# Side-chain changes in a minibinder against NrdR

The target is the transcriptional repressor NrdR from *Staphylococcus aureus*.

Target sequence: MKCPKCNSTQSKVVDSRHADELNAIRRRRECENCGTRFTTFEHIEVSQLIVVKKDGTREQFSREKILNGLVRSCEKRPVRYQQLEDITNKVEWQLRDEGHTEVSSRDIGEHVMNLLMHVDQVSYVRFASVYKEFKDVDQLLASMQGILSENKRSDA

Starting binder sequence: SEEEIKRRFYAALREIIARLRYLLWRKKHSRSRRERARLQAEIERNVARGNRVMAEYYRRKMGLQ

Backbone model:
Amino acid sequence: MKCPKCNSTQSKVVDSRHADELNAIRRRRECENCGTRFTTFEHIEVSQLIVVKKDGTREQFSREKILNGLVRSCEKRPVRYQQLEDITNKVEWQLRDEGHTEVSSRDIGEHVMNLLMHVDQVSYVRFASVYKEFKDVDQLLASMQGILSENKRSDA
Amino acid sequence: SEEEIKRRFYAALREIIARLRYLLWRKKHSRSRRERARLQAEIERNVARGNRVMAEYYRRKMGLQ
């Protein structure tokens, strides 16, 4: 933190307040070298994560969007809501830890698939159908029949 | 409506499953190499249709593009 007048890095805080409208802590500082008083704002650093969709449009990363998609994909499956929240949190953490400012929607889908496959196989198949083709006819038949059987049980 | 889209999806799955099972049965019981090749091409077309129907439905349901 450099004094705006003399560039000294030695300053003391003389007042701190919440600046709720800015989601920040407002601090009044006094330079210990020249006595100049100045105001700083302390913000939570949130790395920006932009999602690039197939059509090239860009939107801000939304964990709620992922979570809602998971809830819909796991409809009537024996998967607890907390497990879906955990997947969502892990995906967000993995993407931010990679350090990229942009990710494709495909990258997000792949992270979700890798986690979901260990939670529920039917939900994994439903989600994976967006990102991969079933080339084996027997695999495709089994997947589609599993979806139909699940729907009958859930409708009862 | 969501219910109409869901209803159409499940109807398409049932149709594709029935068609694929029929084609596979026909191919298994065919003694003609040319007929088996023709049935295999039909099987591949219906596999592609099945993949497309599933991808479109779940992409929409998950809010993905």

All structures and binding effects described here are computed predictions, not measurements.

## 1. Candidate I17D/G50A/A55H

The takeaway for I17D/G50A/A55H is that predicted binding improves slightly. In the binder's first helix, Ile17 lies against target Leu141, Met144 and Leu148, whereas the charged Asp17 keeps only Met144. In the second helix, Ala50 rests on target Leu140, which glycine only grazes. His55 replaces a marginal alanine contact, packing against target Val130 and hydrogen-bonding to its backbone. These gains may outweigh the packing lost at binder positions 17, 20 and 54, but no single change can be credited. All three are carried forward.

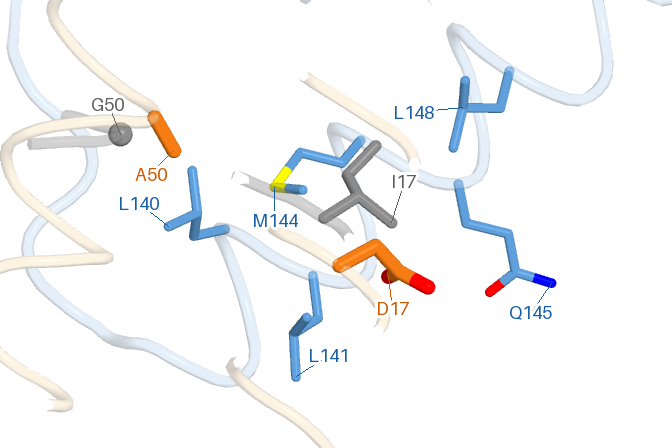
I17D and G50A near target Leu140, Leu141, Met144 and Leu148, with old side chains gray, new ones orange and target residues blue. Throughout, dashed lines are the polar contacts of just the one model drawn; a bond that most other predictions lack is treated as absent in the text.

## 2. Candidate L13W/L20W/Q65V

Relative to the running best, L13W/L20W/Q65V probably binds far worse. Beforehand, binder Leu13 nestles against target Met144, Ile147 and Leu148, and binder Leu20 against Leu141, while the terminal Gln65 has no lasting partner. The candidate cannot be placed reliably, so its contacts are unknown. Tryptophan may be too bulky for this face of the first helix.

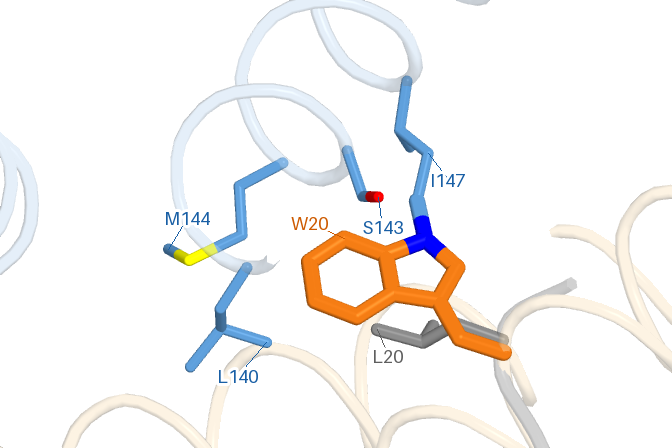
L20W near target Leu140, Met144 and Ile147, with the previous binder superimposed on the new pose.

## 3. Candidate Y10I/I16V/M54H

With Y10I/I16V/M54H, the binder is likely much looser than the running best. There, binder Tyr10 meets target Ile147 and Asn151, Ile16 brushes target Met144, and Met54 lies on target Phe134. No dependable complex emerges after the changes. A polar histidine beside that phenylalanine could be costly, as could the smaller side chains on the first helix.

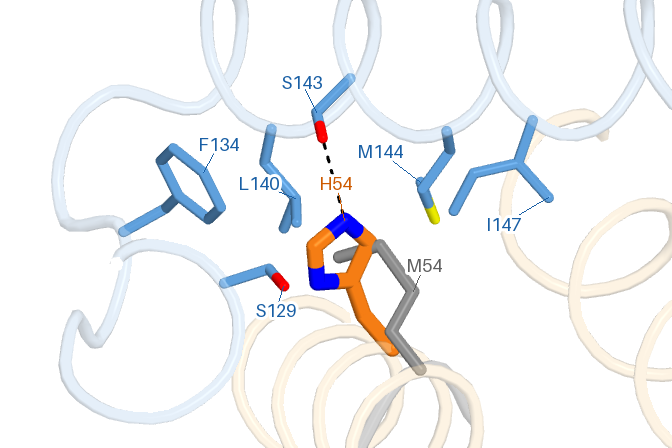
M54H among target Ser129, Phe134, Leu140 and Met144.

## 4. Candidate R7L

For R7L, predicted binding deteriorates sharply. Arg7, early in the binder's first helix, only skims target Ala156, yet leucine leaves the binding arrangement unresolved. So faint a contact does not explain the loss.

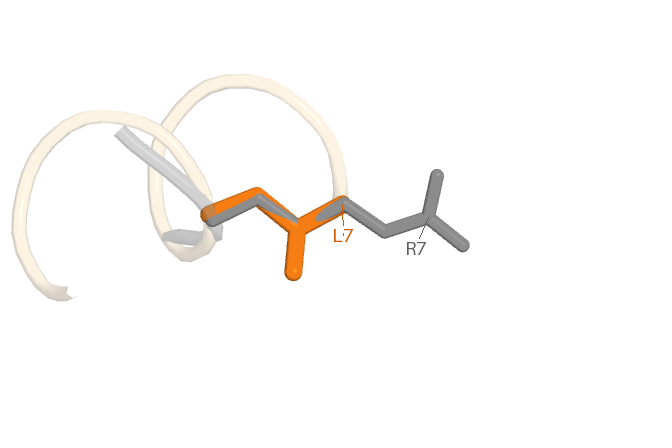
R7L, with the previous binder superimposed on the new pose and no target residue near enough to draw.

## 5. Candidate Y10T/L13Q/D17L

Compared with the running best, Y10T/L13Q/D17L probably binds much more weakly. The original residues together cover target Met144, Ile147, Leu148 and Asn151, and their replacements yield no trustworthy placement. Polar glutamine at binder position 13 plausibly suits this largely hydrophobic patch poorly, although its effect is not isolated.

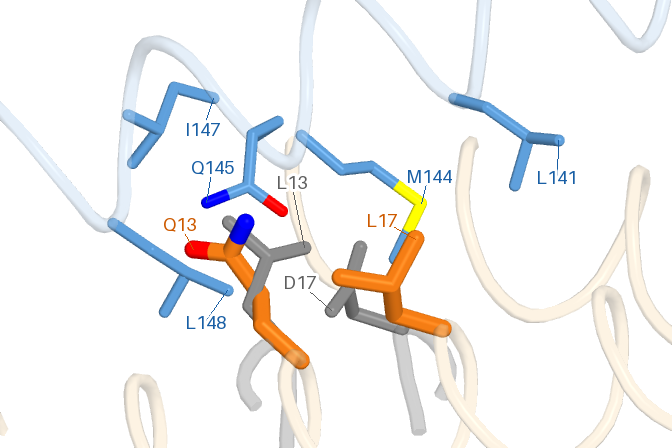
D17L and L13Q facing target Leu141, Met144, Ile147 and Leu148.

## 6. Candidate I5D

I5D gives a binder that is likely tighter than the running best. Neither isoleucine nor aspartate at this first-helix position touches the target consistently, so contacts offer no explanation. A negative charge near the helix's amino terminus may favor its dipole, or removing an exposed hydrophobic group may help. I5D joins the running best.

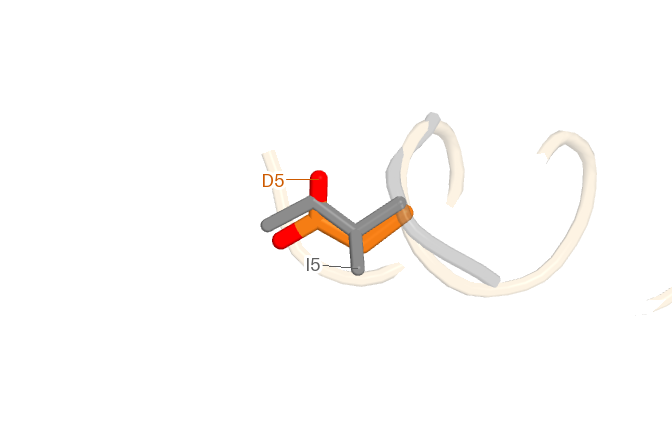
I5D, with the previous binder overlaid on the new pose and no target residue within drawing range.

## 7. Candidate H55A

The result for H55A is that modelled binding deteriorates. Binder His55 hydrogen-bonds to the backbone of target Ser129 and Val130 and packs against Val130, whereas alanine hardly reaches either. Binder Val47 also loses target Val137, and gains elsewhere, including a hydrogen bond from Arg21 to target Gln145, do not compensate. This reversal suggests that the backbone bonding is useful, and His55 stays.

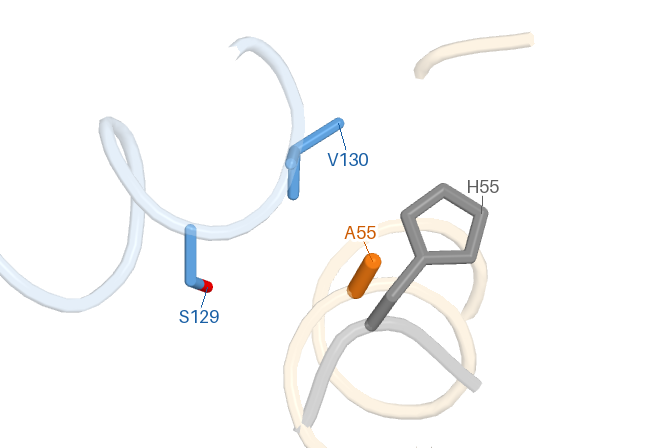
H55A beside target Ser129 and Val130.

## 8. Candidate Y58V

Relative to the running best, Y58V probably binds far worse. Tyr58, on the binder's second helix, spans target Arg126 and Ile147; with valine, the binder has no well-defined position. A short, branched side chain presumably cannot cover the same surface as the ring, and it is also less suited to a helix.

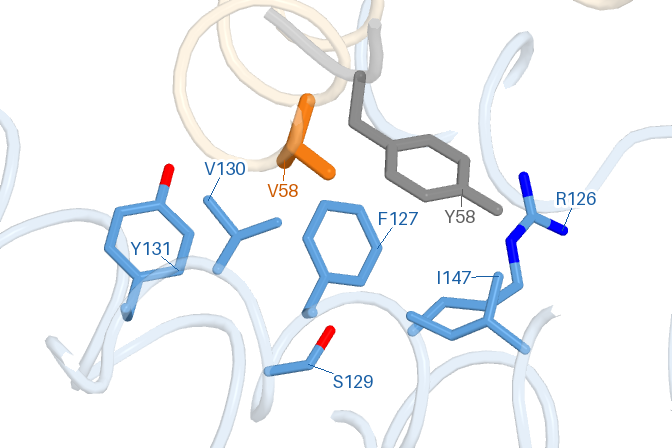
Y58V near target Arg126, Phe127, Val130 and Ile147.

## 9. Candidate N51I/K61R/M62G

N51I/K61R/M62G likely leaves the binder much looser than the running best. Binder Asn51 lies against target Glu133 and hydrogen-bonds to the Phe134 backbone, while Lys61 forms a salt bridge with target Glu75. Binder Met62 fits against target Ser73, Arg126 and Phe127. The new complex is too uncertain to interpret. Arginine preserves the charge, so losing the asparagine amide or methionine side chain seems the likelier cause.

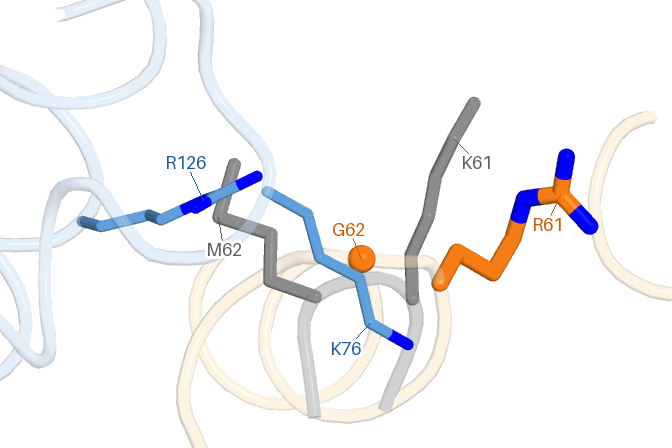
M62G and K61R near target Lys76 and Arg126, with the previous binder superimposed on the new pose.

## 10. Candidate K6L/M54I/G63Y

For K6L/M54I/G63Y, computed binding deteriorates greatly. Replacing binder Lys6 removes a positive charge near target Lys76, yet no credible arrangement results. Branched isoleucine may fail to reproduce the contact of Met54 with target Phe134. Alternatively, the binder's terminal loop may need the flexibility of Gly63, which grazes target Arg72.

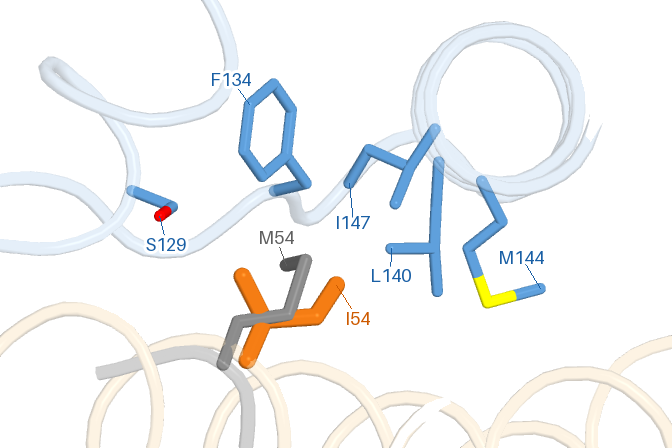
M54I among target Ser129, Phe134, Leu140 and Met144.

## 11. Candidate H55T

Against the running best, H55T probably binds about the same. Threonine retains the packing on target Val130 and the hydrogen bond to the Ser129 backbone, though not the bond to Val130. Together with the alanine result, this suggests that binder position 55 benefits from bonding to the backbone but needs no ring. His55 is retained.

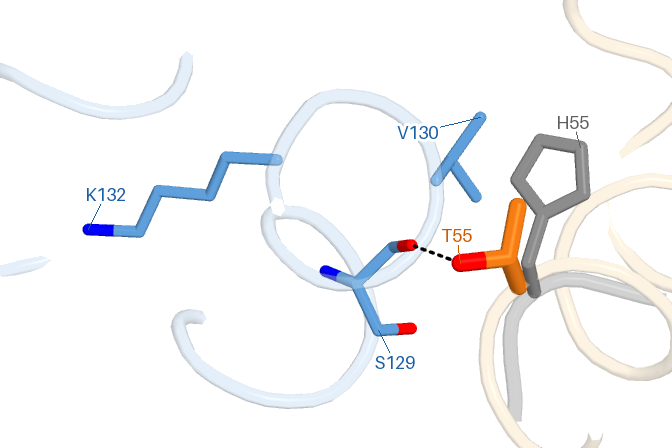
H55T beside target Ser129, Val130 and Lys132.

## 12. Candidate L13Y

With L13Y, the binder is likely looser than the running best. Tyrosine meets target Met144, Ile147 and Leu148 just as leucine does, but the surrounding contacts shift. Despite some gains, binder Arg14 loses target Leu148, and binder Tyr58 loses target Ile147. The larger ring appears to disturb the neighboring fit, so Leu13 stays.

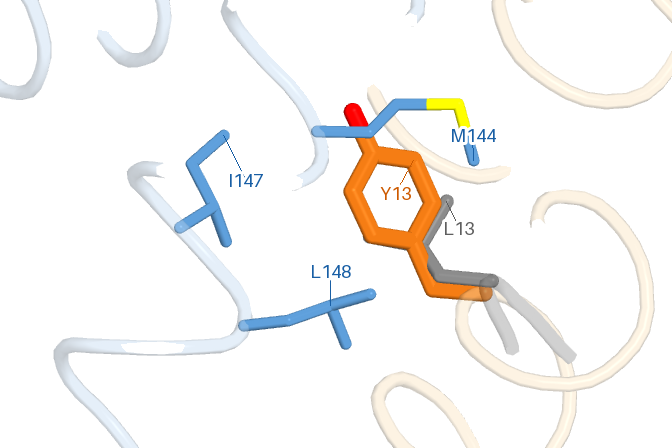
L13Y against target Met144, Ile147 and Leu148.

## 13. Candidate M54T/M62N/L64I

The takeaway for M54T/M62N/L64I is a steep fall in predicted binding. In the running best, Met54 covers target Phe134, Met62 reaches target Phe127 and its surroundings, and loop residue Leu64 touches target Phe127 and Tyr131. The candidate's placement is unreliable. Shorter polar replacements for the methionines probably match these aromatic surfaces poorly, though L64I may contribute.

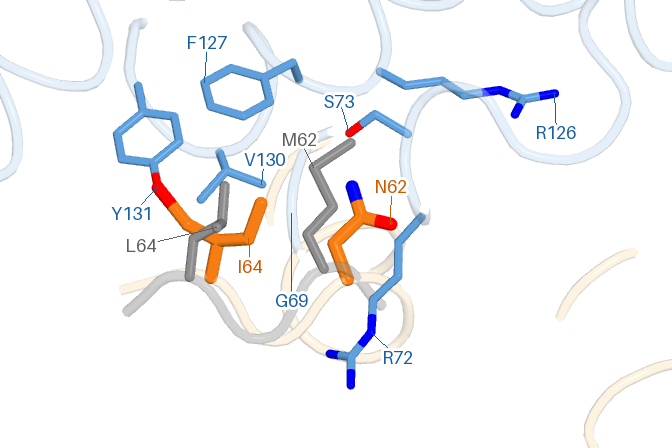
M62N and L64I near target Ser73, Arg126, Phe127 and Tyr131.

## 14. Candidate Y10T

Relative to the running best, Y10T probably binds about equally well. The binder trades tyrosine's packing against target Ile147, Leu148 and Asn151 for a threonine hydrogen bond to Asn151. Binder Lys6 also gains a hydrogen bond to target Ser154, which may help balance the exchange. This tolerance points toward L13Q or D17L in the fifth candidate's decline, although the background differs. Y10T is not carried forward.

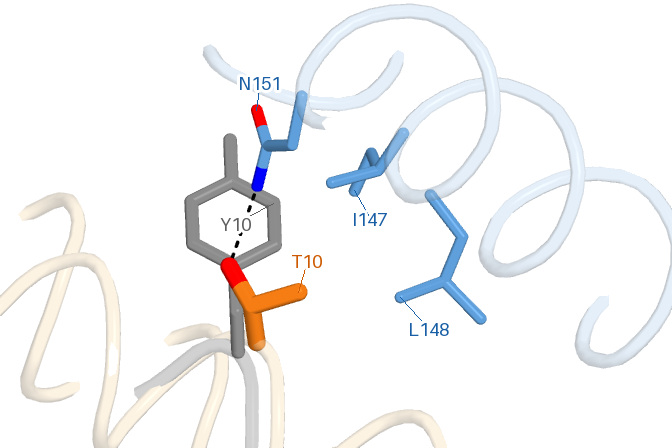
Y10T beside target Ile147, Leu148 and Asn151.

## 15. Candidate V47A

V47A likely makes the binder tighter than the running best. Valine on the second helix contacts target Val137 and Leu140, whereas alanine only brushes Leu140. Meanwhile, nearby binder Ala50 gains packing against target Met144. The smaller, helix-favoring residue may let this segment settle more comfortably. V47A is carried forward.

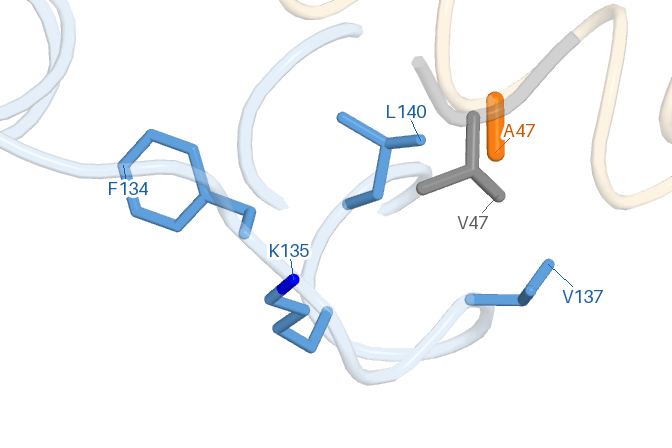
V47A near target Phe134, Val137 and Leu140.

## 16. Candidate N51Y/Y58V/G63D

For N51Y/Y58V/G63D, expected binding deteriorates severely. The binder loses the amide that bonds to target Phe134, the ring that spans target Arg126 and Ile147, and its loop glycine. No reliable new contacts can be assigned. Y58V, already damaging alone, could be sufficient to explain the result.

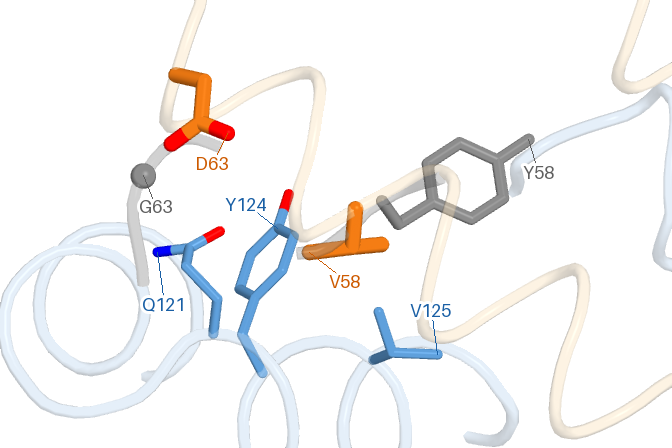
Y58V and G63D with target Gln121, Tyr124 and Val125, the previous binder overlaid on the new pose.

## The resulting design and its interface

The best design carries I5D/I17D/V47A/G50A/A55H. It is predicted to bind far better than the starting design, although its modelled interface is only moderately certain.

Final binder sequence: SEEEDKRRFYAALREIDARLRYLLWRKKHSRSRRERARLQAEIERNAARANRVMHEYYRRKMGLQ

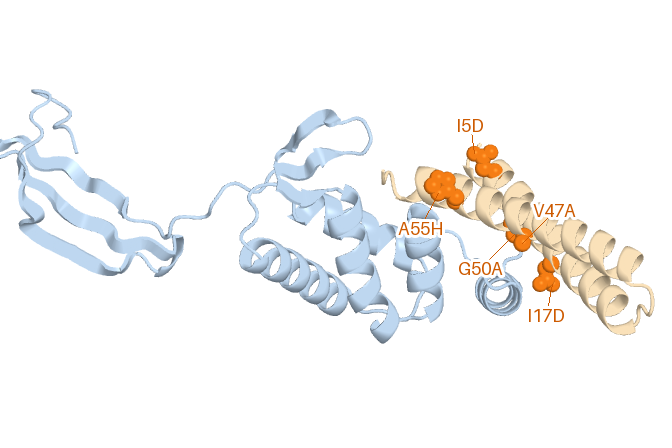
The whole final complex, with the target pale blue, the binder pale orange and side chains that differ from the start as orange spheres.

The predictions favor a first helix that meets target Leu141, Met144, Ile147 and Leu148 with medium-sized hydrophobic side chains, notably Leu13 and, less certainly, Leu20. Binder position 10 accepts tyrosine or threonine, and position 5, outside the interface, does better with aspartate than isoleucine. The separate contributions of Asp17 and Ala50 remain unknown.

On the second helix, they favor a small residue at 47, a hydrogen-bonding side chain at 55 for the backbone around target Ser129, and tyrosine at 58 against target Arg126 and Ile147. Binder Asn51 and Met54 at target Phe134, and binder Met62 and Leu64 at target Phe127, also appear worth preserving, though they are altered only in combinations. The predictions argue against aromatic bulk at binder position 13, valine at 58 and leucine in place of Arg7, and more tentatively against short or polar replacements for either methionine.